A nanobody against an anti-sigma factor antagonist

The surface this nanobody covers, on an anti-sigma factor antagonist from Streptosporangiales, is mostly helical. It offers a tryptophan and a patch of leucine and valine side chains, mixed with polar and charged groups. No experiments stand behind the structures or binding outcomes here; all are computed predictions.

Target sequence: MYVQEVADLDVEVERGGPRARVHVIGELDKLTAPLLKESLTALFAEGRVDVVVDASLLDFCDSSGLWALVEHQRRVSAHAGSLTLVGVHGVLERVLEVTGLKAVFDGVVLA

Starting nanobody: QVQLVESGGGMVQPGGSLRLSCAASGFTVSDYLVSWVRRAPGKGPEWVSYIFDDGGHTLYADSVKGRFTISRDNAKNTLYLQMNSLKPEDTALYYCARLPDDGGGYLYWGQGTQVTVSS

Folding the sequences together gives this model.
């Protein structure tokens, strides 16, 4: 039986709006956070400092995933930008609520 | 079994300093997002400071930024909060907390240590 290793996170970026929209799909953790960081860093390098992270299809997020989001919010905020989270549900919603980190982001919209 | 034991609280004059300690057992403190939380009389919890497992990055509430410093000693499995320039509004019961790391995990915290800032 063949079992193909599948990436646990997909990051899809939409650049066509007034804010870049980043879809995070699957599991955001220590192993997958670099994929998100790479996409966010690319947007920053393009001068895109207003970002929406769409977590509608995010199944899991741990502290490494949280730090990737917080780190980027701090980066864009230092350049008069913003990072909002939309489609927040399940694990991410619970973690933001119990940690109090919701206040770090420029907006948190539940699914 | 996860256990967190806070110490170092006490009564202090405004402008004074205290260092709180949080001795952790049942887990490795550097593997988790851990935080100091305080609850002032008649108020809900306020998350004061965080230290992340990834790289030891720190965050602070605006109310304590520049006055409080979170740190950890991995050899002793202990979290610290250095509190300088204390104000009466810092009076609270201070807890350390281990935050969930897998979405379904539990928030663990200790019994807390009382800090009272009064002339």
């Amino acid at each position: 039986m063949y079992v193909q290793e599948v990436a646990d996170l997909d990051v899809e970026v939409e650049r066509g709006g007034p804010r870049a929209r980043v879809h995070v799909i699957g599991e955001l953790d220590k192993l997958t956070a670099p994929l998100l960081k790479e996409s966010l860093t690319a947007l920053f390098a393009e001068g895109r400092v207003d970002v929406v992270v769409d977590a509608s299809l995010l199944d899991f997020c741990d502290s490494s995933g949280l730090w990737a989001l917080v780190e980027h919010q701090r980066r864009v905020s230092a350049h008069a930008g913003s990072l909002t989270l939309v489609g927040v549900h399940g694990v991410l919603e619970r973690v933001l609520e119990v940690t109090g980190l919701k206040a770090v982001f420029d907006g948190v919209v539940l699914a | 079994q996860v256990q967190l034991v806070e110490s170092g609280g006490g009564m202090v004059q405004p402008g004074g300093s205290l260092r709180l300690s949080c001795a952790a057992s049942g887990f490795t403190v550097s593997d988790y997002l851990v935080s100091w939380v305080r609850r002032a009389p008649g108020k809900g919890p306020e998350w004061v400071s965080y230290i992340f497992d990834d790289g030891g990055h720190t965050l602070y509430a605006d109310s304590v930024k520049g006055r409080f410093t979170i740190s950890r000693d991995n050899a002793k499995n202990t979290l610290y909060l250095q509190m300088n320039s204390l104000k009466p509004e810092d009076t609270a019961l201070y807890y350390c907390a281990r935050l969930p790391d897998d979405g379904g995990g539990y928030l663990y915290w200790g019994q807390g240590t009382q800090v009272t800032v009064s002339s």

Residues are numbered sequentially along each chain, not by an antibody scheme. At the start, the nanobody's CDR2 loop lies across target residues including Trp67, Val70 and Leu101. CDR1 meets the target's Ser63, CDR3 reaches its Phe60, Arg94, Val98 and Thr99, and framework Trp47 rests against its Thr99 and Gly100.

The first variant changes tyrosine 50 to glutamate and aspartate 54 to serine, both in CDR2, and is expected to hurt. Tyr50 lies against the target's Thr99 and Leu101 and hydrogen-bonds to the Thr99 backbone, while Asp54 forms a salt bridge with target Lys37. The variant cannot be placed reliably on the target. Charge beside a leucine may be the trouble, but the two mutations' effects cannot be separated.

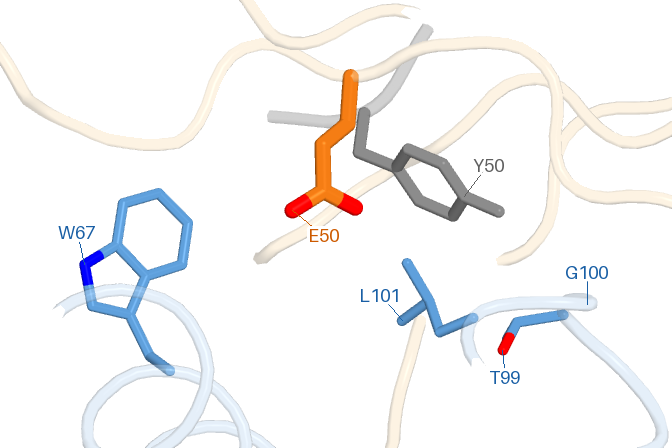
Tyrosine 50 to glutamate near Thr99 and Leu101, with the old side chain gray, the new one orange and target residues blue. Throughout, dashed lines are the polar contacts of just the one model drawn; the text goes by what most predictions agree on, which may be fewer bonds.

Mutating phenylalanine 52 to leucine in CDR2 is predicted to be damaging. Phe52 rests against the target's Trp67, and with leucine no dependable binding arrangement emerges. Leucine is still hydrophobic, so the ring's size or flat face probably matters.

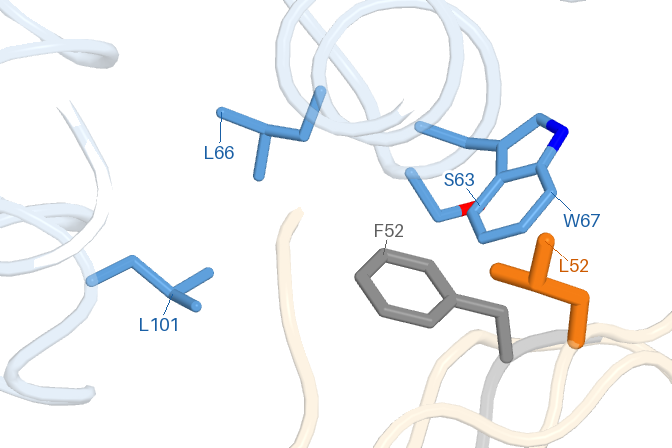
Phenylalanine 52 to leucine, with target Leu66, Trp67 and Leu101.

Changing phenylalanine 52 to valine is also expected to hurt. The binder's placement is again uncertain, and the shorter valine seems even less able to cover the target's Trp67.

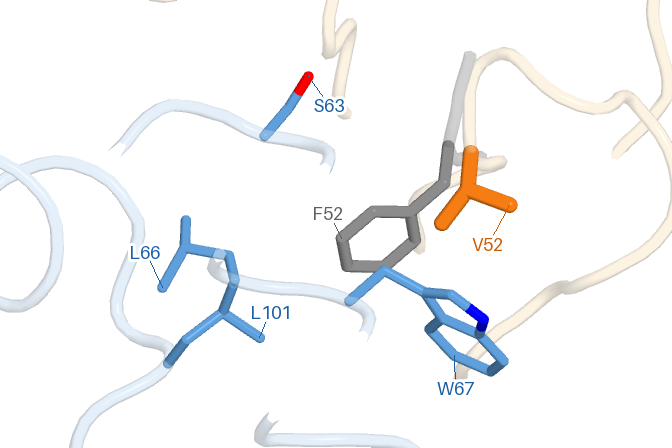
Phenylalanine 52 to valine, overlaid on the earlier pose near target Leu66, Trp67 and Leu101.

Aspartate 54 to alanine, in CDR2, is predicted to be advantageous. The salt bridge to the target's Lys37 disappears, and alanine only grazes its Ser64. The contacts alone do not explain the gain, though a salt bridge may fail to repay the cost of pulling water off its charges. This becomes the best design so far, and Ala54 carries forward.

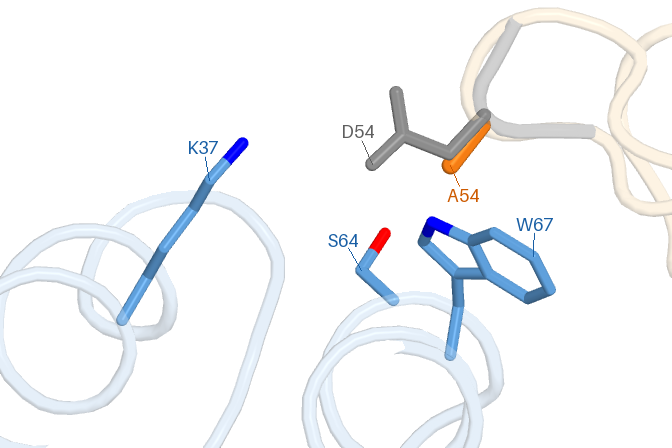
Aspartate 54 to alanine, with target Lys37, Ser64 and Trp67.

Combining aspartate 53 to leucine in CDR2 with glycine 105 to alanine in CDR3 is expected to hurt badly. Asp53 hydrogen-bonds to the target's Ser63, while Gly105 has no lasting contact. No convincing complex emerges. Leucine's side chain cannot make that bond, but alanine could also restrict CDR3.

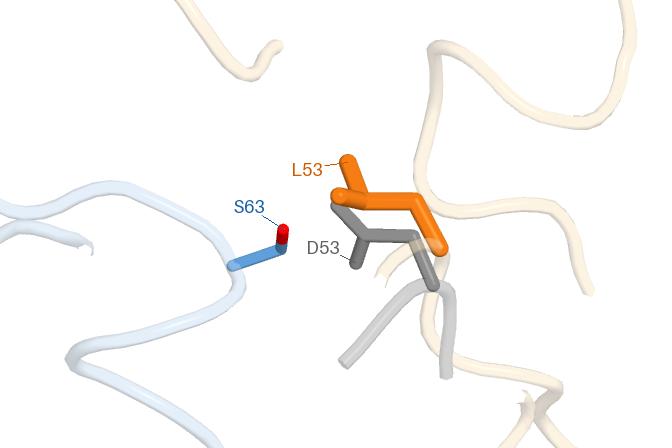
Aspartate 53 to leucine beside target Ser63.

Histidine 57 to proline in CDR2, together with glycine 105 to alanine, is predicted to be very damaging. His57 sits against the target's Trp67, and the variant has no reliable fit. Proline removes an aromatic ring and may distort the backbone, although the alanine could contribute here too.

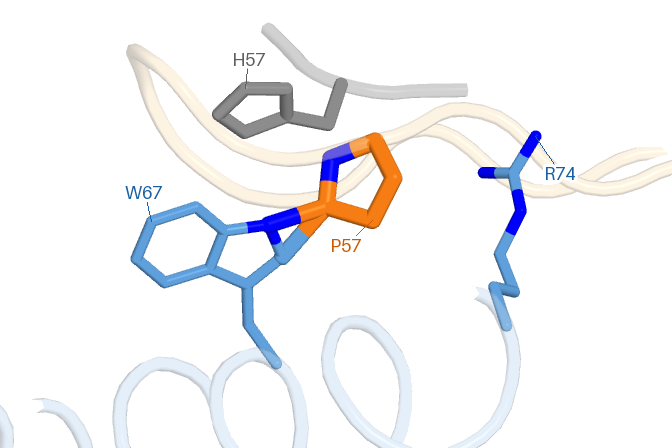
Histidine 57 to proline, with target Trp67 and Arg74.

The next variant pairs leucine 33 to asparagine in CDR1 with aspartate 53 to glutamine, and is expected to hurt greatly. Leu33 brushes the target's Ser63, Leu66 and Leu101, and Asp53 bonds to that same serine. The new contacts are uncertain. Added polarity near the leucines, a longer side chain facing the serine, or both could be responsible.

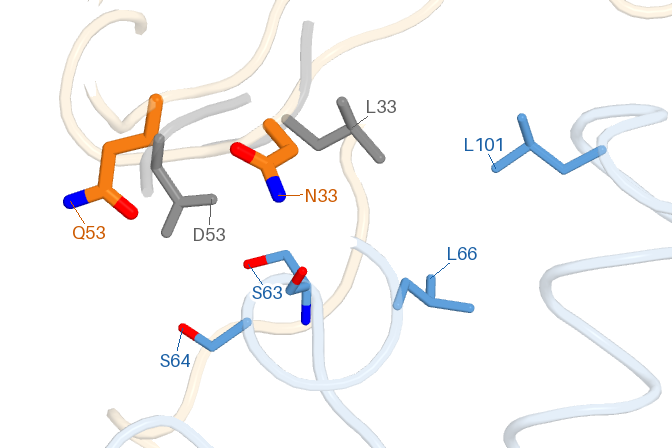
Leucine 33 to asparagine and aspartate 53 to glutamine, with target Ser63, Leu66 and Leu101.

Tyrosine 50 to tryptophan in CDR2, with proline 100 to isoleucine in CDR3, is expected to help greatly. Trp50 keeps the hydrogen bond to the target's Thr99 backbone and lies over its Gly100 and Leu101. Tryptophan plausibly suits this spot by combining a hydrogen-bond donor with a broader nonpolar face. Ile100 makes no steady contact, whereas proline touches target Val98.

Elsewhere, the binder's Leu33 gains contact with target Thr99 and its Phe52 with target Leu101. Its Asp101 gains a hydrogen bond to the target's Ser63 backbone, while its Asp102 leaves target Phe60. Either mutation could drive this resettling, and both join Ala54 in the best design so far.

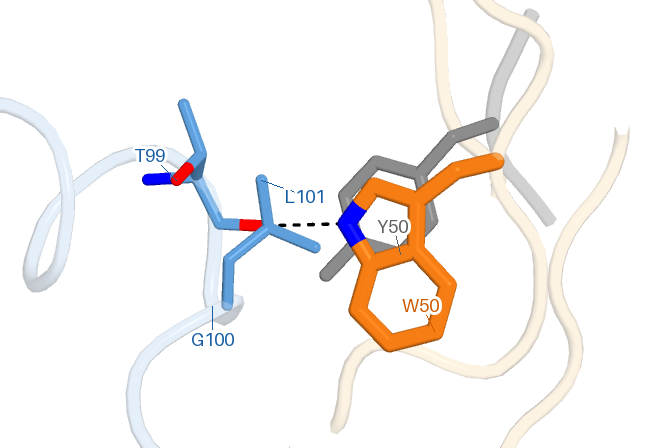
Tyrosine 50 to tryptophan, with target Thr99, Gly100 and Leu101.

Changing leucine 59 to aspartate in CDR2 is predicted to be severely damaging. Leucine nestles against the target's Val70 and Arg74, and the variant finds no dependable position. Although aspartate might pair with arginine, the site seems to need nonpolar contact.

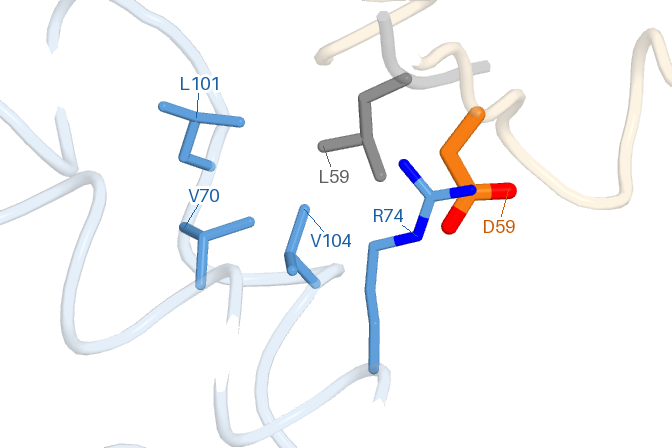
Leucine 59 to aspartate, with target Val70 and Arg74.

In CDR3, glycine 103 to asparagine is predicted to be tolerated, without a gain, and is not kept. The glycine's backbone hydrogen bond to target Arg94 goes, and asparagine finds no steady partner. The binder's Asp101 loses its bonds to target Ser63 but escapes the like charge of target Asp62, while its Ile100 settles against the target's Ser63, Val95 and Thr99. These shifts may cancel out.

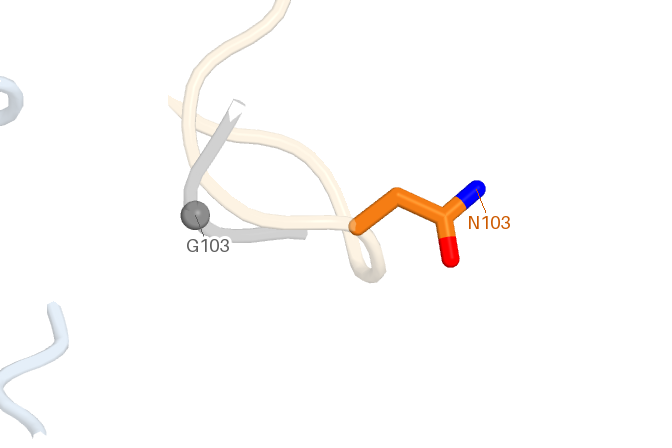
Glycine 103 to asparagine, with the old binder overlaid on the new pose.

Next door, glycine 104 to serine is expected to make little difference. Both residues merely skim the target's Arg94, and the design keeps glycine.

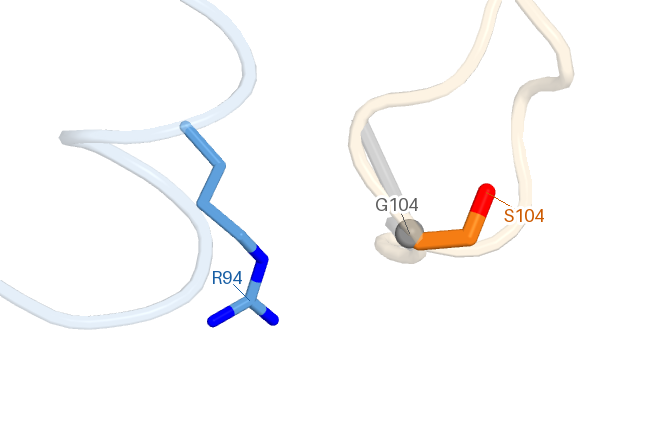
Glycine 104 to serine beside target Arg94.

Tyrosine 106 to asparagine, also in CDR3, is predicted to be neutral. Either side chain only brushes the target's Val98, suggesting that the ring adds little. The mutation is not carried forward.

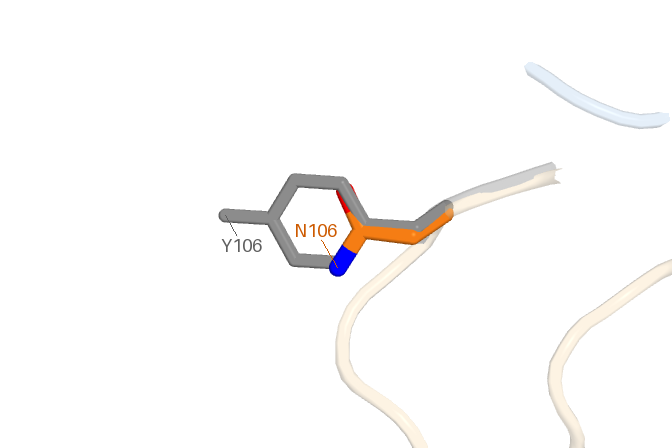
Tyrosine 106 to asparagine in the binder.

Mutating glycine 104 to isoleucine is expected neither to help nor to hurt. Contact with target Arg94 stays slight. The binder's Asp101 loses both its bonds to target Ser63 and its closeness to target Asp62, perhaps an even trade. Glycine stays.

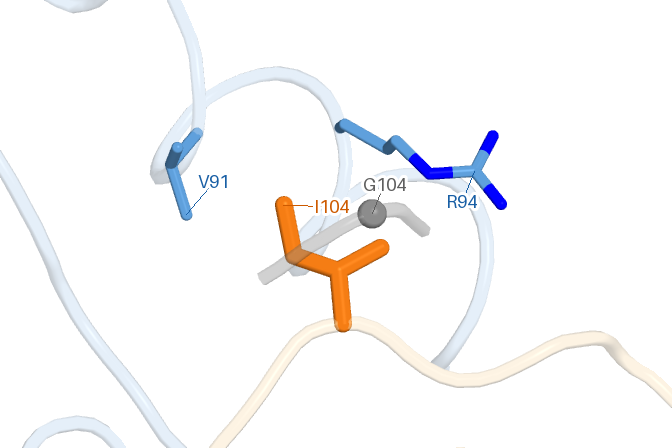
Glycine 104 to isoleucine, with target Val91 and Arg94.

Leucine 59 to arginine in CDR2, with leucine 107 to threonine in CDR3, is predicted to be highly damaging. Leu59 contacts the target's Val70 and Arg74, and Leu107 its Val98. The variant cannot be positioned with confidence. Arginine may repel Arg74 and threonine offers less nonpolar surface, so either could be at fault.

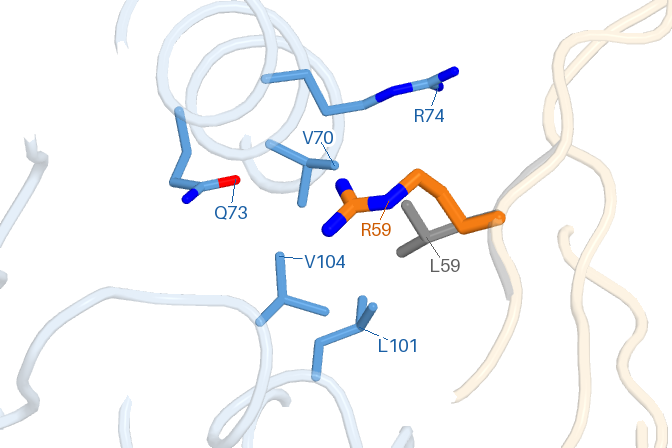
Leucine 59 to arginine, overlaid on the earlier pose near target Val70 and Arg74.

Changing leucine 99 to phenylalanine in CDR3 is predicted to be tolerated. The ring keeps leucine's contact with target Thr99 and also reaches target Val95 and Val98. Losses may offset this: binder Trp47 no longer packs against target Val98, nor binder Asp101 against target Ser63, and binder Gly103 loses its bond to target Arg94. The best design so far is unchanged.

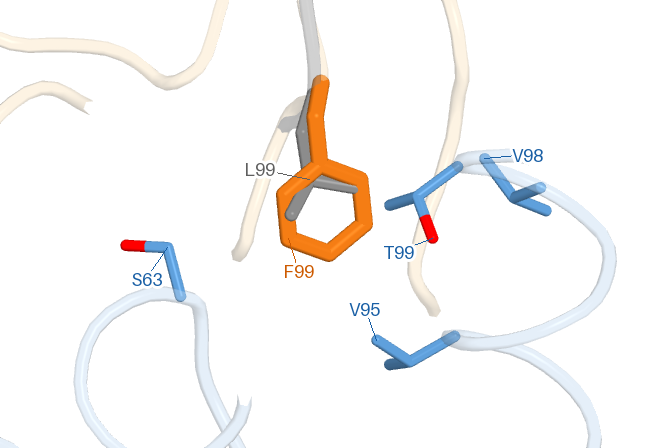
Leucine 99 to phenylalanine, with target Val95, Val98 and Thr99.

At the same position, leucine 99 to arginine is expected to hurt severely. Leucine's packing against target Thr99 gives way to an unresolved interface. Since phenylalanine fits, charge in a largely nonpolar spot is a likelier cause than bulk alone.

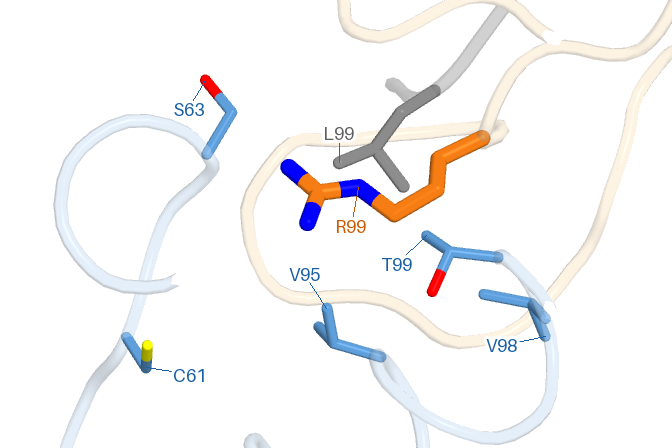
Leucine 99 to arginine, with target Val95, Val98 and Thr99.

In CDR1, leucine 33 to aspartate is predicted to be very damaging. Leu33 now rests against the target's Ser63 and Thr99, and no trustworthy complex emerges with aspartate. Those partners carry hydroxyls, but they probably cannot compensate for burying a charge near the target's leucines.

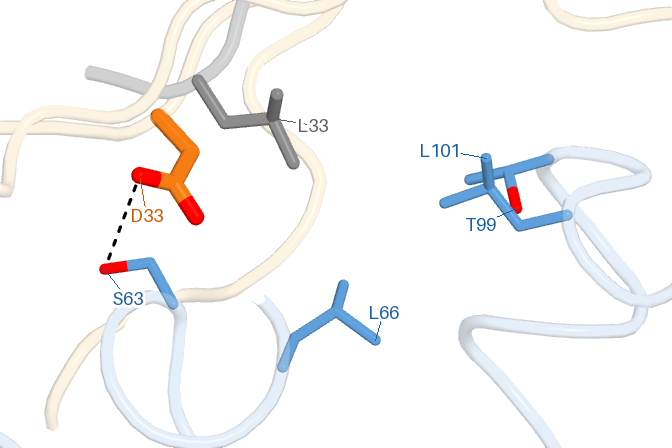
Leucine 33 to aspartate, with target Ser63, Leu66, Thr99 and Leu101.

Glycine 105 to asparagine in CDR3 is expected to leave binding about the same. Glancing contact with the target's Arg94 and Val98 becomes equally light contact with its Val91, Arg94 and Val95. Binder Asp101 again loses its bonds to target Ser63 along with its proximity to target Asp62. The mutation is not kept.

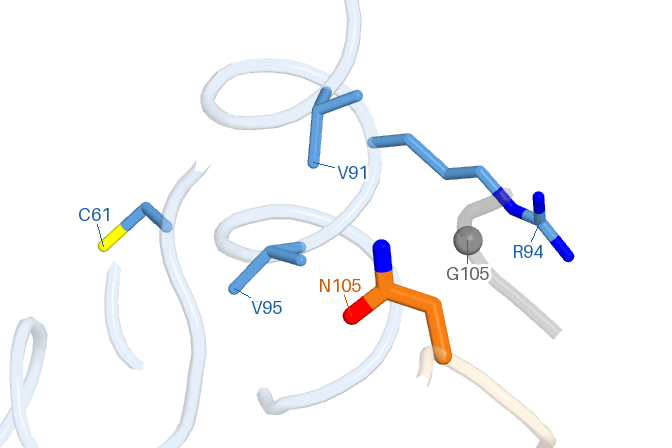
Glycine 105 to asparagine near target Val91, Arg94 and Val95, with the old binder overlaid on the new pose.

The best design overall carries aspartate 54 to alanine, tyrosine 50 to tryptophan and proline 100 to isoleucine. Together they are expected to help greatly relative to the start, though the modelled interface is only moderately certain.

Final nanobody: QVQLVESGGGMVQPGGSLRLSCAASGFTVSDYLVSWVRRAPGKGPEWVSWIFDAGGHTLYADSVKGRFTISRDNAKNTLYLQMNSLKPEDTALYYCARLIDDGGGYLYWGQGTQVTVSS

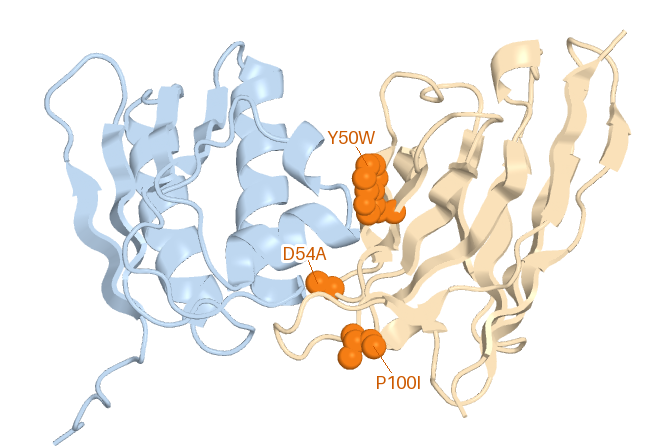
The final complex, with the target pale blue, the binder pale orange and the changed side chains as orange spheres.

For this target, the predictions favor an aromatic core: binder Trp47 and Trp50 over the target's Thr99 to Leu101 stretch, hydrogen-bonding to its backbone, and binder Phe52 and His57 against its Trp67. Around that core they favor nonpolar binder residues, with leucine at 33 and 59, leucine or phenylalanine at 99, and alanine over aspartate at 54. Binder Asp53 supplies a hydrogen bond to target Ser63, and binder Leu107 covers target Val98. The evidence for Trp50, Asp53, His57, Ile100 and Leu107 comes from paired mutations, and that for Trp47 from contacts alone.

Binder positions 103 to 106 accept the single mutations tried, without predicted benefit. The changes to avoid are replacing the ring at 52 with a smaller aliphatic side chain and putting charge in place of the leucines at 33, 59 and 99.